# Designing an antibody Fv against a cupin type-2 domain-containing protein

Target sequence: MSTSATISIVSPAQFDQGTAQTPGCERRAAIAPELNIASAIWGGLFEVGPGSQTGVHHHGEQETIAYVLSGICEIRWGERGETVAKARTGDFIHVPAFLLHMEINPSKQEPFRWVVVRSTATPVVINLPDDAWPTLAVRS

Starting Fv, numbered sequentially along each chain: VH: EVQLQQSGAEVVRSGASVKLSCTASGFSLRAFLFHWVKQRPEKGLEWIGWIYLNVVKKYVPKFQGKATMTADTSSNTAYLQLSSLTSEDTAVYYCNALQNLDPKIISYWGQGTLVTVSA VL: DIVMTQSQKFMSTSVGDRVSITCKASQNVGNSLAWYQQKPGQSPKLMIYSASKRATGVPDRFTGSGSGTDFTLTISNMQSEDLADYFCQQSGHSPYTFGAGTKLELK

All structures and binding outcomes here are computer predictions, not measurements.

## Variant 1

Could VH V55I + V56I give the starting Fv a tighter hold on the target?

Result: Yes, a tighter hold is predicted. In CDR-H2, VH 55 still rests against target E79 and VH 56 against target A132. Isoleucine's extra carbon may fill these spots better, though neither replacement is tested alone. This variant becomes the template, the best design so far.

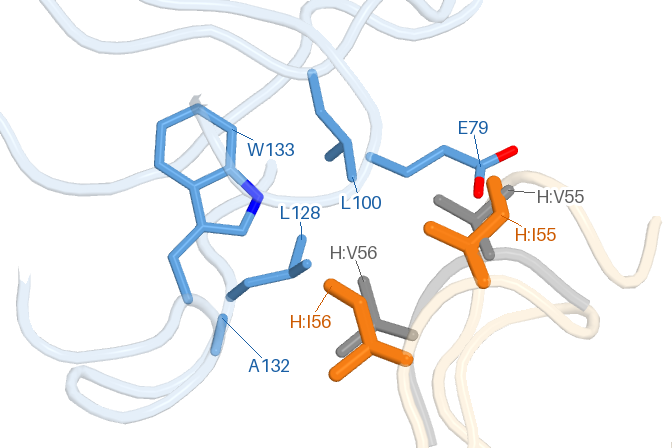
VH V55I and V56I near target E79, L100, L128, A132 and W133, with old side chains gray, new ones orange and target residues blue. Throughout, dashed lines are the polar contacts of just the one model drawn; the text goes by what most predictions agree on, which may be fewer bonds.

## Variant 2

After VH D102L + VL S94W, how well does the Fv bind?

Result: Less well than the template, by prediction. In CDR-H3, VH D102 forms a backbone hydrogen bond with target V125. Leucine loses it and only grazes target Q21 and N127. VL 94 skims target D131 before and after, so the lost bond is the likelier cause. The template stays.

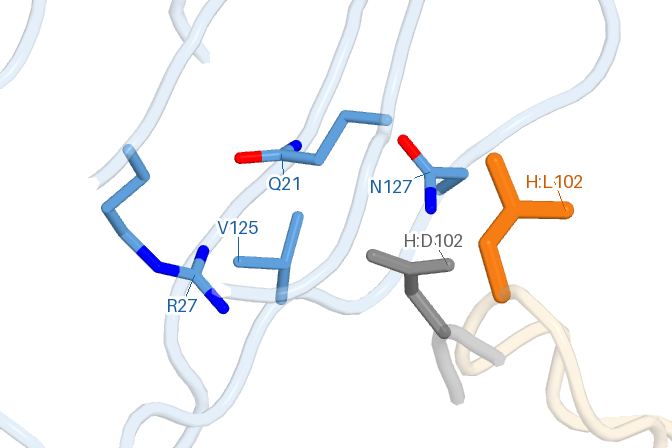
VH D102L with target Q21, R27, V125 and N127.

## Variant 3

Is the predicted effect of VH W50E on affinity enhancing, neutral or detrimental?

Result: Strongly detrimental. The CDR-H2 tryptophan lies against target P129 and A132. Glutamate gives up that packing and brings a negative charge near target D131, probably repelling it. Hydrogen bonds from VH K58 and D102 to the target backbone also vanish. The template stays.

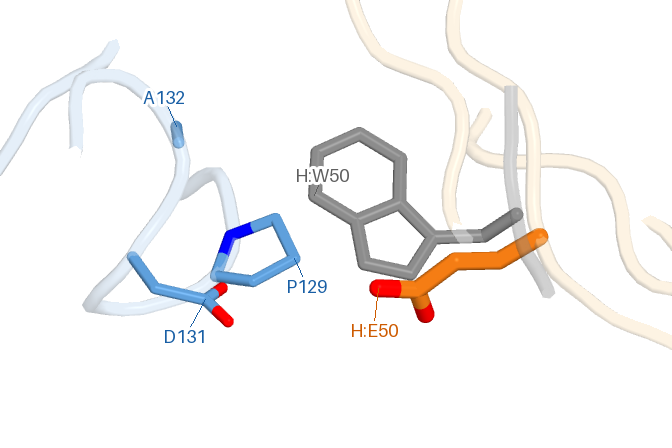
VH W50E with target P129, D131 and A132.

## Variant 4

Could VH L101R tighten the hold?

Result: No, the predicted hold stays similar. Both side chains lean on target V124, suggesting that arginine's hydrocarbon stem can stand in for leucine. The template is unchanged.

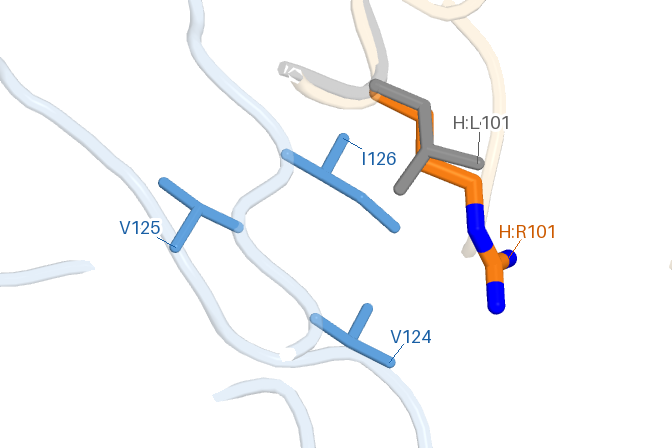
VH L101R with target V124, V125 and I126.

## Variant 5

After VH L33V + VH D102E + VL S94I, how well does the Fv bind?

Result: Better, according to the prediction. VH E102 keeps the backbone bond to target V125, and its longer side chain reaches target R27 to form a salt bridge. VL I94 settles against target D131, which gains hydrogen bonds from VH W50 and VL Y96. The smaller VH V33 eases away from target P129. The credit cannot be divided, and all three replacements enter the template.

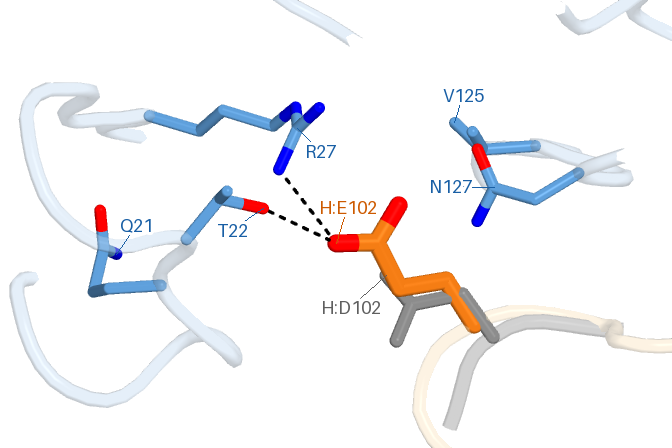
VH D102E with target Q21, T22, R27, V125 and N127.

## Variant 6

How would you classify the predicted effect of VL H93K on affinity?

Result: Neutral. Neither residue at this CDR-L3 position makes lasting contact with the target, so the added charge apparently finds no partner. The template stays.

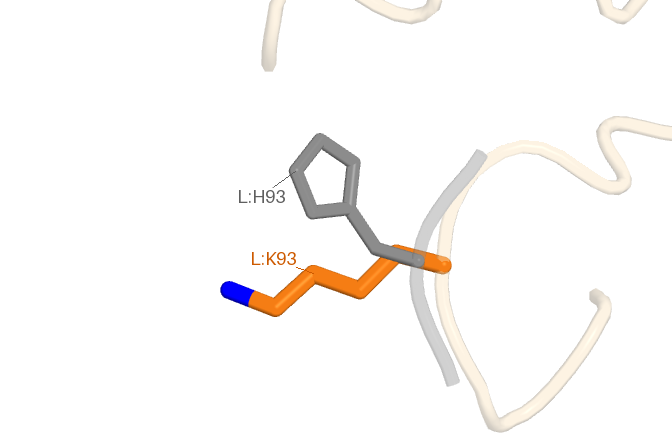
VL H93K, with no target residue close enough to draw.

## Variant 7

Could VH P103G give the Fv a tighter hold?

Result: Yes, the modelled hold is tighter. Proline has no stable target contact, and glycine only brushes target N127. Nearby, however, VH N100 gains a hydrogen bond to target N127 and VH E102 gains another to the target V125 backbone. Removing proline's rigid ring may let CDR-H3 settle into place. This variant is the new template.

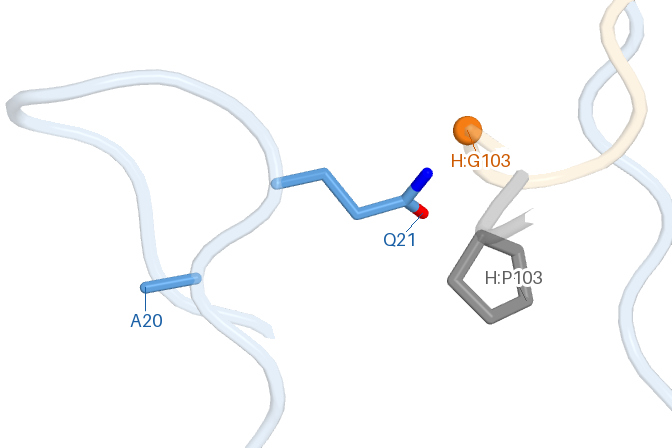
VH P103G with target A20 and Q21.

## Variant 8

After VH L101R + VL N31T, how well does the Fv bind?

Result: About as well as before, by prediction. Arginine rests on target V124, which leucine now only skims, but the hydrogen bonds gained in variant 7 disappear. These changes may offset each other. VL 31 stays out of contact, and the template is retained.

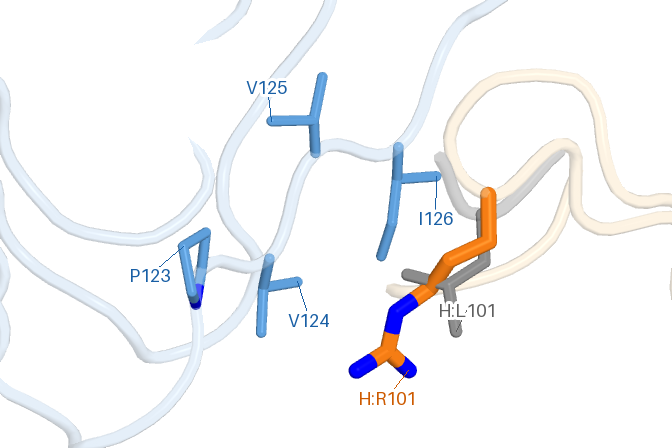
VH L101R with target P123, V124, V125 and I126.

## Variant 9

Is VH Q99L + N100D predicted to be enhancing, neutral or detrimental?

Result: Neutral. Leucine lies against target I126 as glutamine does, and aspartate, shaped much like asparagine, preserves the hydrogen bonds to target N127. VH E102 loses its extra bond to target V125 without evident cost. The template stays.

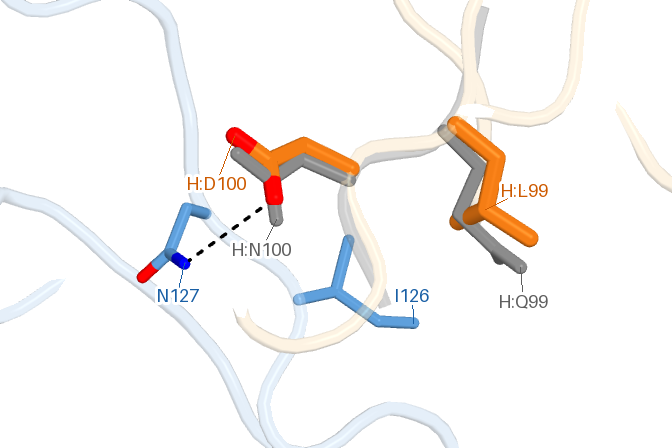
VH Q99L and N100D with target I126 and N127.

## Variant 10

Could VH R30G + VH K58R + VL Y96D tighten the hold?

Result: No, a looser hold is predicted. VH G30 trades packing against target F98 for a backbone bond to target H58. VH R58 bonds to the target backbone at A132 as well as D131, and reaches target P134. VL D96 loses tyrosine's hydrogen bond and packing with target D131. The lost contacts may outweigh the new ones. The template stays.

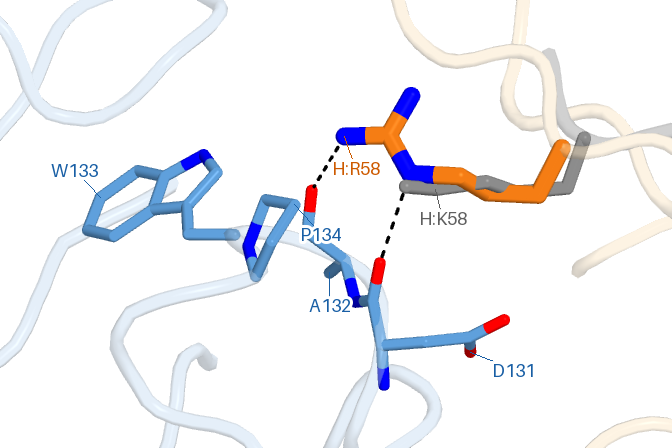
VH K58R with target D131, A132, W133 and P134.

## Variant 11

After VH E102T, how well does the Fv bind?

Result: Less well, in the prediction. Threonine keeps the backbone pairing with target V125, touches target A20 and hydrogen-bonds to target N127. Short and uncharged, it loses the salt bridge to target R27 and the extra bond to target V125, which likely explains the decline. The template keeps glutamate.

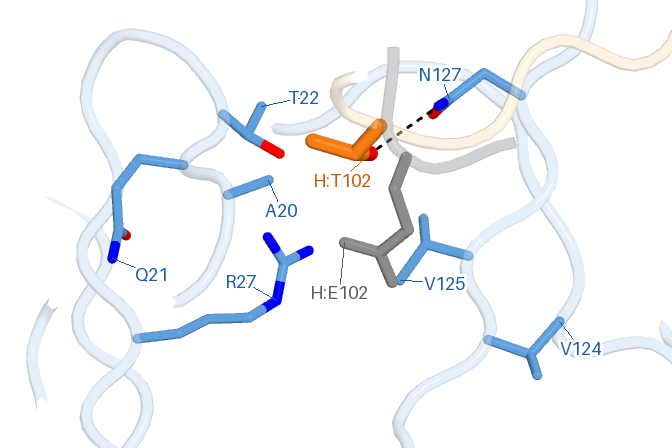
VH E102T with target A20, Q21, T22, R27, V124, V125 and N127.

## Variant 12

How would you classify the predicted effect of VH L29M + VH L101N + VL G92H?

Result: Neutral. VH N101 hydrogen-bonds to the target V125 backbone and meets target I126, but the bonds gained in variant 7 are lost, perhaps cancelling the benefit. VH 29 and VL 92 make no lasting target contact. The template stays.

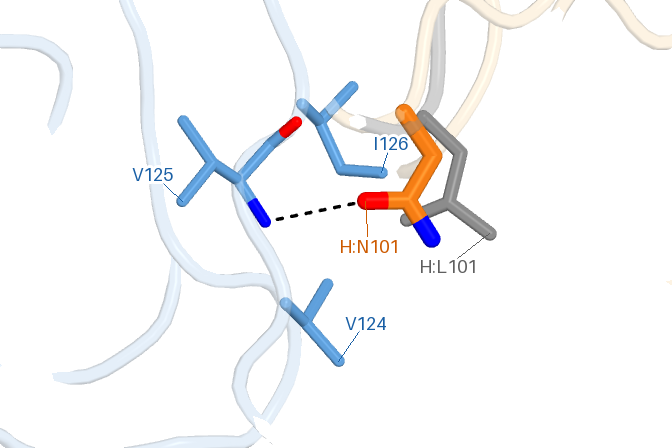
VH L101N with target V124, V125 and I126.

## Variant 13

Could VH R30Y + Y52L + L101S give a tighter hold?

Result: No, the computed hold is looser. VH 30 still meets target F98, VH 52 still meets target L100 and L128, and VH 101 remains peripheral. VH E102 loses its extra bond to target V125, but so do some neutral variants, leaving the decline unexplained. The template stays.

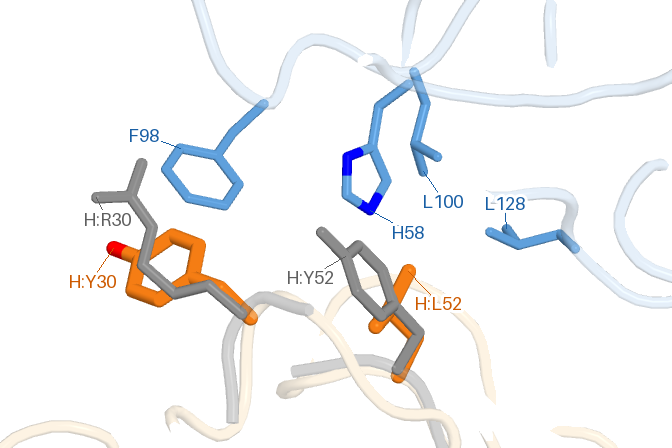
VH R30Y and Y52L with target H58, F98, L100 and L128.

## Variant 14

After VH I56F + L101T, how well does the Fv bind?

Result: Far less well, by prediction. Phenylalanine extends beyond target A132 to E79, L100, L128 and W133, while VH K58 loses its packing on target A132 and the bonds from variant 7 disappear. Threonine, like leucine, only grazes the target. Since VH 101 tolerates other replacements, crowding by the ring is the likelier cause. The template stays.

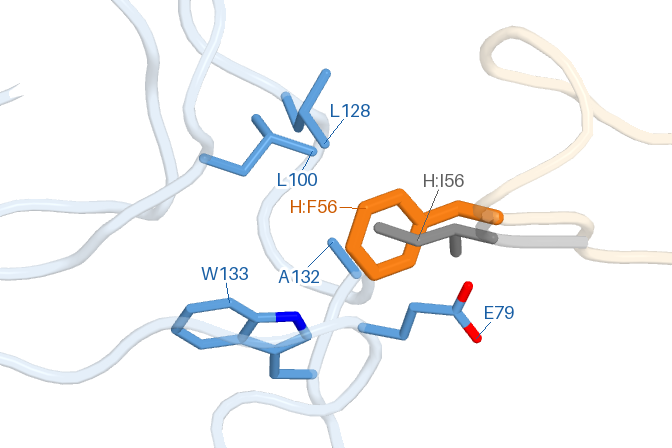
VH I56F with target E79, L100, L128, A132 and W133.

## Variant 15

Is VL G92H predicted to be enhancing, neutral or detrimental?

Result: Neutral. Neither glycine nor histidine engages the target from this CDR-L3 position, consistent with variant 12. The template is unchanged.

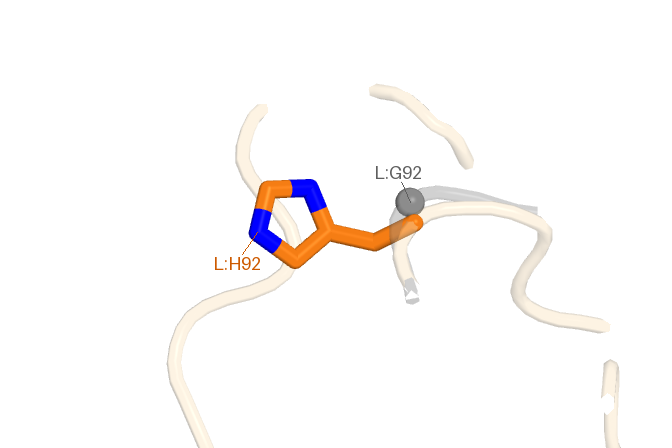
VL G92H, with no target residue near enough to show.

## Variant 16

Could VH R30Y + W50N tighten the hold?

Result: No, a much looser hold is predicted. VH Y30 keeps contact with target F98 and adds a backbone bond to target H58. VH N50 merely skims target P129, giving up tryptophan's packing and its hydrogen bond to target D131. Alongside variant 3, this suggests that losing the large ring is costly even without charge repulsion. The template stays.

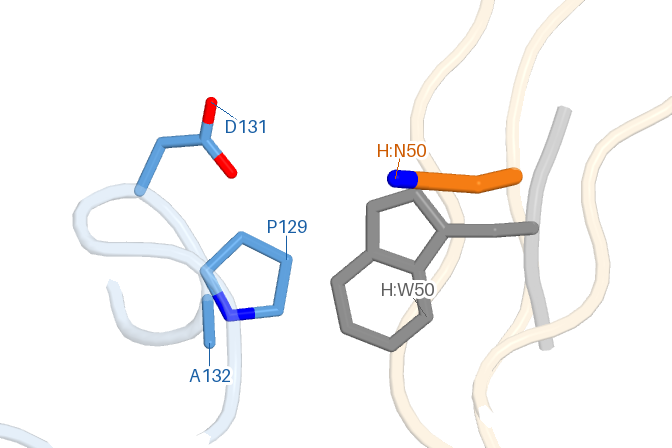
VH W50N with target P129, D131 and A132.

## Variant 17

After VH W50F + VH E102A + VL Y96V, how well does the Fv bind?

Result: Far less well, by prediction. The modelled placement is too uncertain to assign contacts. Chemically, the replacements remove the groups that hydrogen-bond to target D131 and pair with target R27, a plausible combined cause. The template stays.

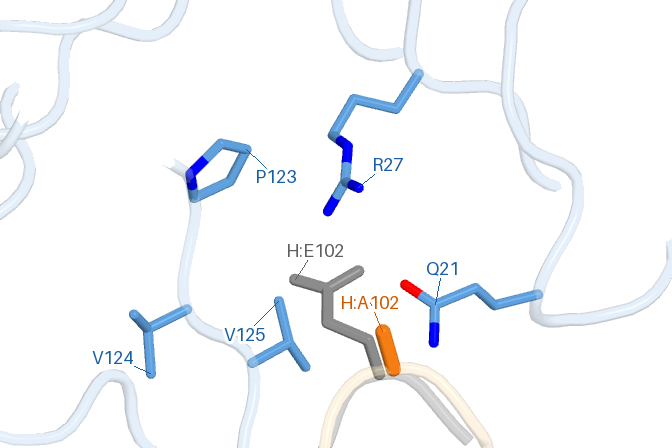
VH E102A, with the variant laid onto the template's pose, near target Q21, R27, P123, V124 and V125.

## What this target wants from a binder

The best design is variant 7, carrying VH L33V + V55I + V56I + D102E + P103G and VL S94I. It is predicted to bind far better than the starting Fv, with a confidently modelled interface.

Final sequence: VH: EVQLQQSGAEVVRSGASVKLSCTASGFSLRAFVFHWVKQRPEKGLEWIGWIYLNIIKKYVPKFQGKATMTADTSSNTAYLQLSSLTSEDTAVYYCNALQNLEGKIISYWGQGTLVTVSA VL: DIVMTQSQKFMSTSVGDRVSITCKASQNVGNSLAWYQQKPGQSPKLMIYSASKRATGVPDRFTGSGSGTDFTLTISNMQSEDLADYFCQQSGHIPYTFGAGTKLELK

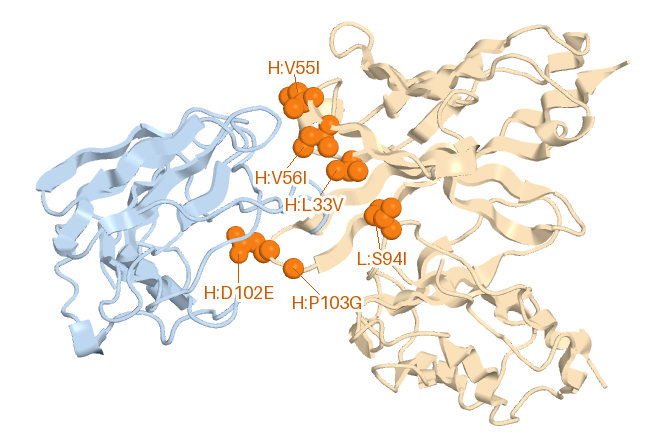
The whole final complex, with the target pale blue, the Fv pale orange and side chains that differ from the start as orange spheres.

The predictions favor a grip centred on the target loop from V125 to A132. CDR-H3 follows its backbone through VH N100 and E102. VH 102 does best as glutamate, long and acidic enough to reach target R27, with a flexible glycine beside it at VH 103.

Around target P129, D131 and A132, they favor tryptophan at VH 50, which offers both a broad ring and a hydrogen-bond donor. VH K58, VL Y96 and VL I94 also surround target D131, though none is tested alone. Medium-sized isoleucines suit VH 55 and 56, while VH R30 and Y52 cover target F98, L100 and L128.

VH 101, VL 92 and VL 93 appear tolerant. The predictions argue against smaller or acidic residues at VH 50, losing the acid at VH 102 and, less certainly, a bulky ring at VH 56 or loss of tyrosine at VL 96.